# Notebook: a nanobody against the flagellar chaperone FliS

The target was FliS, a flagellar secretion chaperone from Negativicutes bacteria; proteins of this family bind flagellin and keep it from assembling too early. The binder was a nanobody of 125 residues. Residues are numbered sequentially along each chain shown, not by an antibody scheme.

Target sequence: MVNAAAEAYKRQQIMTATPEALTLMLYNGALRFMSEGKEALEKKDYESANNSIIKAEKIITEFRVTLDFNYEISHQLLPLYNYVYDCLVQGNLASDTAKIDEAAGIIRELRDAWAQAMKKARAEKSGESLESAAPPMPEISTTPPPEGA

Starting binder sequence: QVQLQESGGGLVQAGGSLRLSCAASGRTLGILIMGWFRKAPGKEREFVAAIIWFVDETYYADSVKGRFAFSRDNAKNTVYLQMNSLKPEDTAVYYCVAIRMRGLGGGHATAERYWGQGTQVTVSS

Here is the predicted structure of the unmutated complex.
Amino acid sequence: MVNAAAEAYKRQQIMTATPEALTLMLYNGALRFMSEGKEALEKKDYESANNSIIKAEKIITEFRVTLDFNYEISHQLLPLYNYVYDCLVQGNLASDTAKIDEAAGIIRELRDAWAQAMKKARAEKSGESLESAAPPMPEISTTPPPEGA
Amino acid sequence: QVQLQESGGGLVQAGGSLRLSCAASGRTLGILIMGWFRKAPGKEREFVAAIIWFVDETYYADSVKGRFAFSRDNAKNTVYLQMNSLKPEDTAVYYCVAIRMRGLGGGHATAERYWGQGTQVTVSS
Repeated sequence: MVNAAAEAYKRQQIMTATPEALTLMLYNGALRFMSEGKEALEKKDYESANNSIIKAEKIITEFRVTLDFNYEISHQLLPLYNYVYDCLVQGNLASDTAKIDEAAGIIRELRDAWAQAMKKARAEKSGESLESAAPPMPEISTTPPPEGA
Repeated sequence: QVQLQESGGGLVQAGGSLRLSCAASGRTLGILIMGWFRKAPGKEREFVAAIIWFVDETYYADSVKGRFAFSRDNAKNTVYLQMNSLKPEDTAVYYCVAIRMRGLGGGHATAERYWGQGTQVTVSS
């Protein structure tokens, strides 16, 4: 996904990439940084781990600060992104790869829901003109953010 | 509502260097991607380089790899394109582009694309 997106980007896709495609690229980027951070923690390379995990945190922060609260789903997403962020911070501070895995699991579920919704929207557009092409929000089962992060 | 101000173009001999800059101002929250395109007379607009702002990912057209270097200054919302080993075929108007996104990760993402005015780069033989 990242290599294919990078190649399309280089071939002038930046002007034509849909907001949904850009969103999926960032979900995949966050997952890559979490994977790199986990691997670095396992090798006790704490500087590389911190650098990678902070990049994931920055992506999650962008998800939070750009939420549009005119949409009801944004009220459900905010605490989920807060929880993911807290997992990343805790995992980094405590060198706890299980916390990184927990964050990655949640982001993977959101990415997969987005990818499926995007696939549906494209099929509907090719068959007919649809006014409502927004992907359906996945049902999100969350644990409340831990106290004391 | 994003304004892009390009600078650094000019005339240079082949083998020379130039450094382009593009500063973004206005409603810059949510800028995700900044990049450079170029347009030479008689040719279509060509992608040159881009950066994904928050993940430090840079991309280059094959024709400029190894000669051009993209960088950024987060504090100033500014990107730079260092152009080295310039060739006559690099002669073009270089345009900065920015993509600002809203609703990222929220189910209703939108993207707005902004273009600078262009800056002329001329490489003499």

Structures and binding outcomes alike were computed, and no measurement has confirmed them.

The starting design was modelled on a largely helical face of the target. Its third loop (CDR3) did most of the work. Binder Leu104 sat among target Thr23, Leu26 and Phe63, binder Met101 lay against target Pro19 and Leu22, and binder Arg113 reached the backbone of target Ile14, Met15 and Ala17. From the second loop (CDR2), binder Glu57 formed a salt bridge with target Arg32, and binder Ile52 met target Met25. The surface therefore offered greasy helix side chains, exposed backbone groups and a few charges.

## 1. Thr110Gly with Arg113Lys

Both changes fell in CDR3. Thr110 made only slight contact with target Pro19, while Arg113 hydrogen-bonded through its side chain to the backbone of target Ile14, Met15 and Ala17 and lay against Met15.

Predicted affinity fell, and the starting design remained the best design so far. Gly110 still grazed Pro19, but Lys113 kept only the hydrogen bond to the backbone of Met15. Lysine has fewer hydrogen-bonding groups than arginine, which may explain the loss, though the paired change at 110 leaves this unproven.

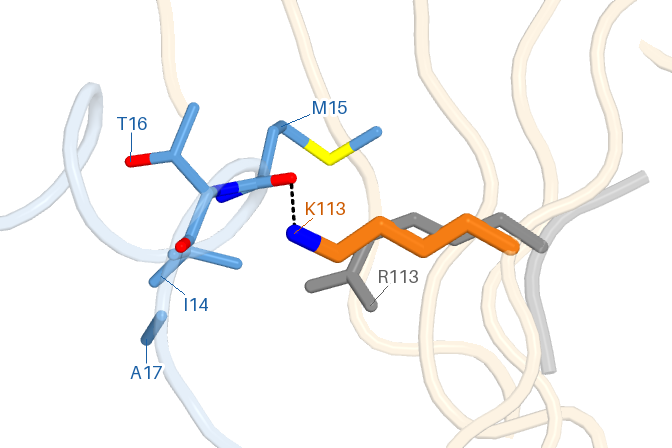
Arg113Lys near target Ile14, Met15, Thr16 and Ala17, with the old side chain in gray, the new one in orange and the target's residues in blue. Each close-up shows one of several predicted models, with close polar atoms joined by dashes; the description keeps to bonds found in a majority of the models.

## 2. Gly103Leu

Gly103, in CDR3, had no side chain to offer and paired backbone to backbone with target Thr66.

This change was predicted to be deleterious, so it was not kept. Leu103 held the Thr66 pairing, added another to the backbone of target Asp68, and packed against Thr23, Phe63 and Thr66. Yet the pose shifted, and neighboring Leu104 lost its contact with target Leu26. The likely reason is size: the bulky new side chain seems to have gained its contacts at a neighbor's expense.

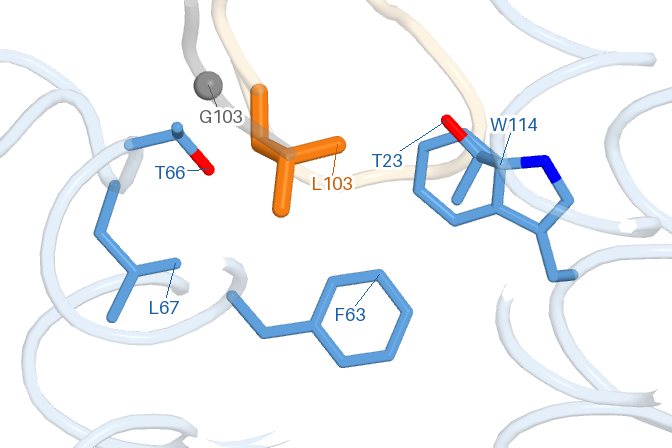
Gly103Leu near target Thr23, Phe63, Thr66, Leu67 and Trp114.

## 3. Glu57Asp

Glu57, in CDR2, formed a salt bridge with target Arg32. The change kept the negative charge but shortened the side chain.

Predicted binding was essentially unchanged, and the starting design stayed in place as the reference. Asp57 made the same salt bridge to Arg32. Since both residues carry the charge that complements arginine, a near-tie is plausible.

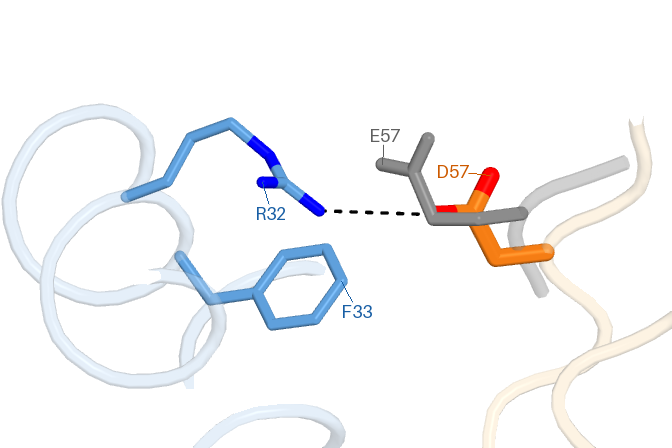
Glu57Asp near target Arg32 and Phe33.

## 4. Val55Leu with Gly103Asn

Val55, in CDR2, lay against target Phe33. Gly103 again offered only its backbone pairing with target Thr66.

The predicted effect was positive, and this candidate became the best design so far, with both changes carried forward. Leu55 now packed on target Leu26. Asn103 kept the Thr66 pairing while its side chain contacted Asp68 and hydrogen-bonded to that residue's backbone. A longer greasy side chain and a compact polar one plausibly suit these two spots, but the pair was tested together, so neither could be credited alone.

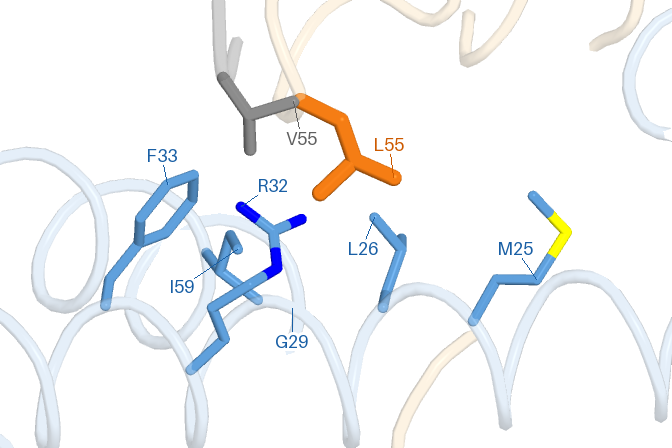
Val55Leu near target Met25, Leu26, Gly29, Arg32, Phe33 and Ile59.

## 5. Ile99Val

In the best design so far, Ile99 of CDR3 brushed lightly against target Leu22. The change removed one carbon and kept the side chain greasy and branched.

It was predicted to stabilize the complex, and Val99 was carried forward. Its own contacts stayed slight, now touching target Ile14 as well as Leu22. Elsewhere, binder Arg113 regained its hydrogen bond to the backbone of target Met15. The contacts at position 99 do not themselves explain the gain; a small adjustment of the pose may have contributed.

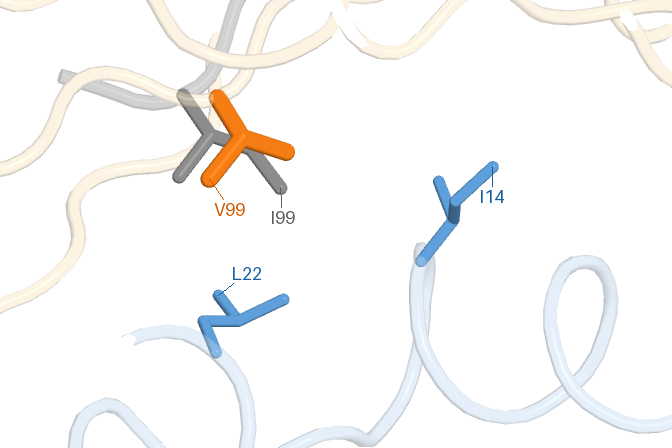
Ile99Val near target Ile14 and Leu22.

## 6. Leu55Val with Arg113Asp

Leu55 packed on target Met25 and Leu26. Arg113 held the backbone of target Ile14, Met15 and Ala17 through its side chain.

Predicted affinity fell sharply, and both changes were dropped. Val55 turned to target Phe33 and Ile59, Asp113 found no steady partner, and binder Asp56 lost a salt bridge with target Lys55. Aspartate is short and cannot donate hydrogen bonds from its side chain as arginine does, a likely contributor, but this candidate alone cannot divide the blame.

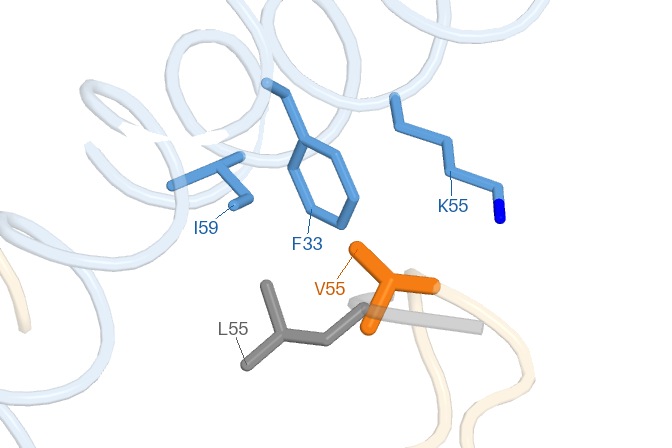
Leu55Val near target Phe33, Lys55 and Ile59, with the old binder laid onto the new pose.

## 7. Phe54Tyr with Arg113Asp

Phe54, in CDR2, packed on target Lys58 and Glu62. Arg113 had the same three backbone partners as before.

The pair was predicted to be strongly deleterious, and the best design so far stood. Tyr54 kept its neighbors, added Ile59 and formed a hydrogen bond with Glu62. Asp113 again had no steady contact with the target. The losses at 113 offer the more natural explanation, since position 54 only gained contacts, but the two changes were never separated.

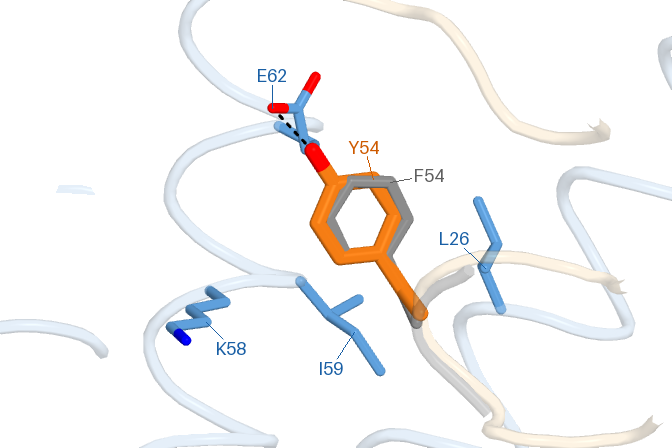
Phe54Tyr near target Leu26, Lys58, Ile59 and Glu62.

## 8. Met101Tyr

Met101, in CDR3, packed its flexible side chain on target Pro19 and Leu22. The change brought in a rigid aromatic ring with a hydroxyl group.

Predicted binding was greatly reduced, and methionine was retained. Tyr101 was hardly idle: it packed on target Leu22, Thr23, Leu26 and Phe63 and hydrogen-bonded to Thr23. But the pose shifted, Asn103 lost its hydrogen bonds to Thr66 and Asp68, and Leu55 lost Leu26. The larger, stiffer ring probably claimed its place at the cost of those neighbors.

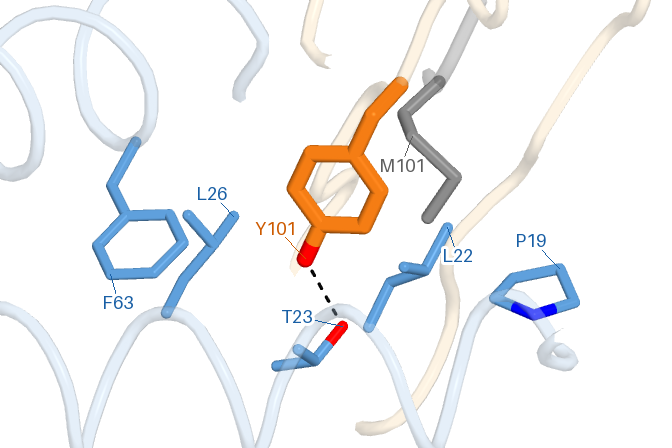
Met101Tyr near target Pro19, Leu22, Thr23, Leu26 and Phe63.

## 9. Leu55Val

This candidate made the change at position 55 alone. Leu55 packed on target Met25 and Leu26.

The change was predicted to destabilize the complex, so leucine stayed. Val55 lay against target Phe33, Lys55 and Ile59 instead, and binder Asp56 again lost its salt bridge with target Lys55. Valine's shorter side chain probably cannot fill the spot near Met25 and Leu26 as well. With no other change present, this result supports leucine in its own right.

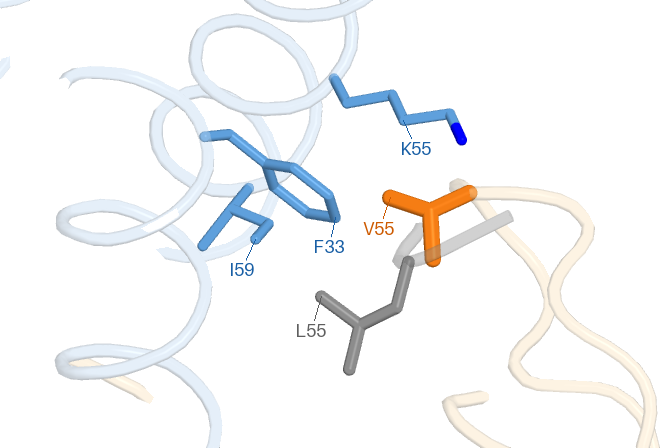
Leu55Val, tested alone, near target Phe33, Lys55 and Ile59, with the old binder laid onto the new pose.

## 10. Gly105Asp with Gly106Glu

These neighboring CDR3 glycines sat close to the target. Gly105 made backbone hydrogen bonds to target Tyr27 and Tyr81, and Gly106 grazed Leu67, Ile73, Leu77 and Trp114.

Predicted affinity fell, and both glycines were kept. The new residues nonetheless made many contacts: Asp105 packed on Phe63, Leu77 and Tyr81 and hydrogen-bonded to Tyr81, while Glu106 reached Leu67, Asp68, Ile73 and Ser74. Two acids placed among greasy residues and close to target Asp68 may pay more than these contacts return. Their separate effects remained unknown.

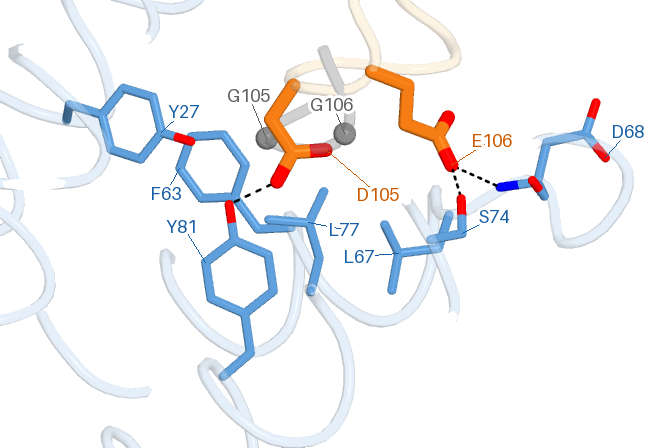
Gly105Asp and Gly106Glu near target Tyr27, Phe63, Leu67, Asp68, Ser74, Leu77 and Tyr81.

## 11. Gly106Ala

Gly106 was changed again, this time alone and by a single methyl group. It had only light contacts with target Leu67, Ile73, Leu77 and Trp114.

The predicted effect was negative, and glycine remained. Ala106 touched the same residues plus Ser74, still lightly. Nearby, Gly105 lost its backbone hydrogen bond to Tyr81, and binder Leu32 lost target Leu22. Even a methyl group may crowd this tight spot.

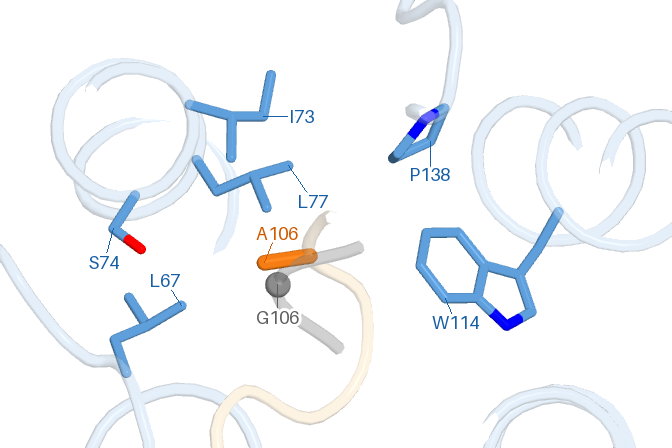
Gly106Ala near target Leu67, Ile73, Ser74, Leu77, Trp114 and Pro138.

## 12. Ile52Tyr with Ala109Leu

Ile52, in CDR2, lightly touched target Met25 and Leu26. Ala109, in CDR3, packed its small side chain on target Pro19.

This candidate was predicted to bind far less well, and neither change was carried forward. The model did not settle on a trustworthy placement for the binder, so the new contacts cannot be read. Added bulk at either position might be responsible, but nothing here distinguishes them.

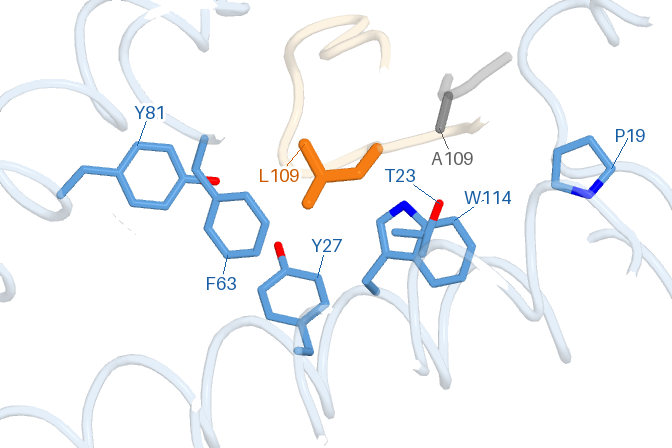
Ala109Leu near target Pro19, Thr23, Tyr27, Phe63, Tyr81 and Trp114.

## 13. Met101Tyr with Arg113Asp

Met101 packed on target Pro19 and Leu22, and Arg113 gripped the backbone of target Ile14, Met15 and Ala17.

The combination was predicted to be severely deleterious, leaving the best design so far untouched. Tyr101 contacted only target Thr23, with a hydrogen bond, and Asp113 merely grazed Ile140 and Thr143. Asn103 also lost its contacts with Asp68. The tyrosine had already been costly alone; losing arginine's hydrogen bonds probably did not help, though the added cost of Asp113 was not isolated.

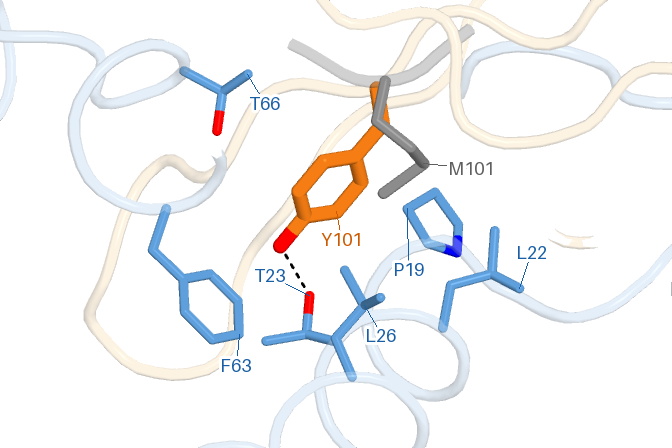
Met101Tyr near target Pro19, Leu22, Thr23, Leu26, Phe63 and Thr66.

## 14. Ile52Phe with Leu104Ile

Ile52 again only skimmed target Met25 and Leu26. Leu104, in CDR3, packed on target Thr23, Leu26, Glu62 and Phe63, and its backbone hydrogen-bonded to Thr66.

Predicted binding was improved, and both changes entered the best design so far. Phe52 packed firmly on target Leu22, Met25 and Leu26. Ile104 kept Leu26, Phe63 and the Thr66 hydrogen bond. The broad, greasy phenylalanine ring suits that cluster and may account for the gain, but the contribution of Ile104 was not separated.

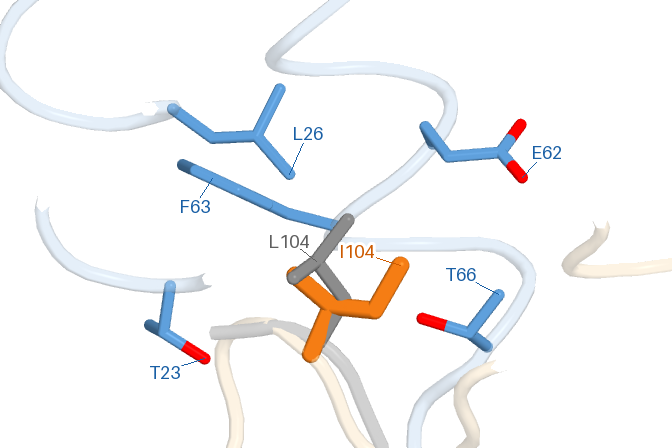
Leu104Ile near target Thr23, Leu26, Glu62, Phe63 and Thr66.

## 15. Phe54Leu with Gly107Leu

Phe54 packed on target Lys58 and Glu62. Gly107, in CDR3, only brushed target Trp114.

The pair was predicted to be roughly neutral, so the best design so far was left as it was. Leu54 packed on Leu26, Lys58, Ile59 and Glu62, while Leu107 gained Ile73, Trp114, Leu130 and Glu131. Binder Leu32 lost target Leu26. The contacts do not show why so much added packing brought no clear predicted gain.

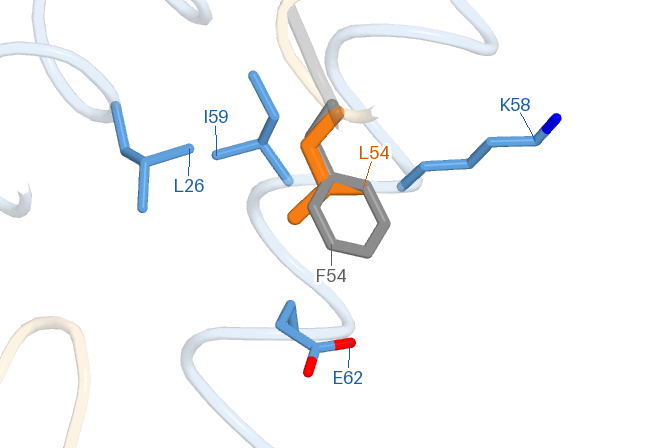
Phe54Leu near target Leu26, Lys58, Ile59 and Glu62.

## The overall best design

The best design overall was the one reached with candidate 14. It carried Ile52Phe, Val55Leu, Ile99Val, Gly103Asn and Leu104Ile, and its predicted affinity was far higher than that of the starting design.

Final binder sequence: QVQLQESGGGLVQAGGSLRLSCAASGRTLGILIMGWFRKAPGKEREFVAAIFWFLDETYYADSVKGRFAFSRDNAKNTVYLQMNSLKPEDTAVYYCVAVRMRNIGGGHATAERYWGQGTQVTVSS

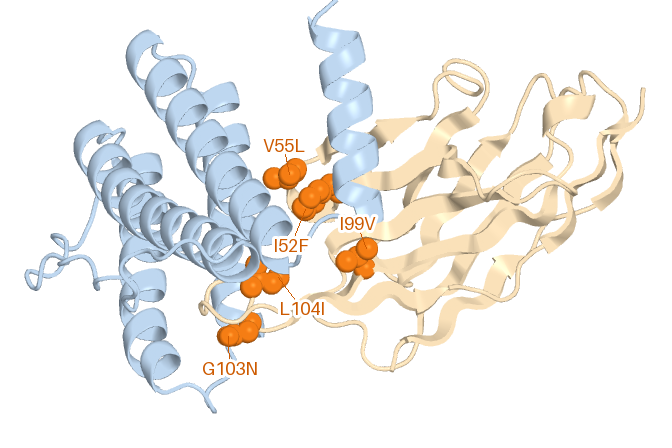
The whole final complex, with the target in pale blue, the binder in pale orange and the side chains that differ from the start shown as orange spheres.

## What this target wants from a binder

The predictions favor a greasy CDR2 surface against target Leu22, Met25 and Leu26. Leucine at 55 has the clearest support, since returning to valine alone was unfavorable. Phenylalanine at 52 looks promising, though it was tested only alongside Ile104. Position 57 wants an acid for target Arg32, and either length serves. Position 54 seems tolerant of leucine, with the caveat that it was tested in a pair.

In CDR3, the predictions favor flexible methionine at 101 over tyrosine, and valine over isoleucine at 99. At 103, compact, polar asparagine came with a gain, while bulky leucine did not suit. Position 104 wants a greasy branched residue, with leucine or isoleucine both workable. Glycine is favored at 106, and probably at 105, where acids were tried only together with one at 106.

Arginine is the best-supported choice at 113, where it reaches target backbone groups. Lysine and aspartate there always accompanied other changes, but every such candidate was predicted to be worse. The broader caution is that new contacts did not guarantee a predicted gain: side chains that crowd the glycines or disturb neighboring hydrogen bonds are best avoided.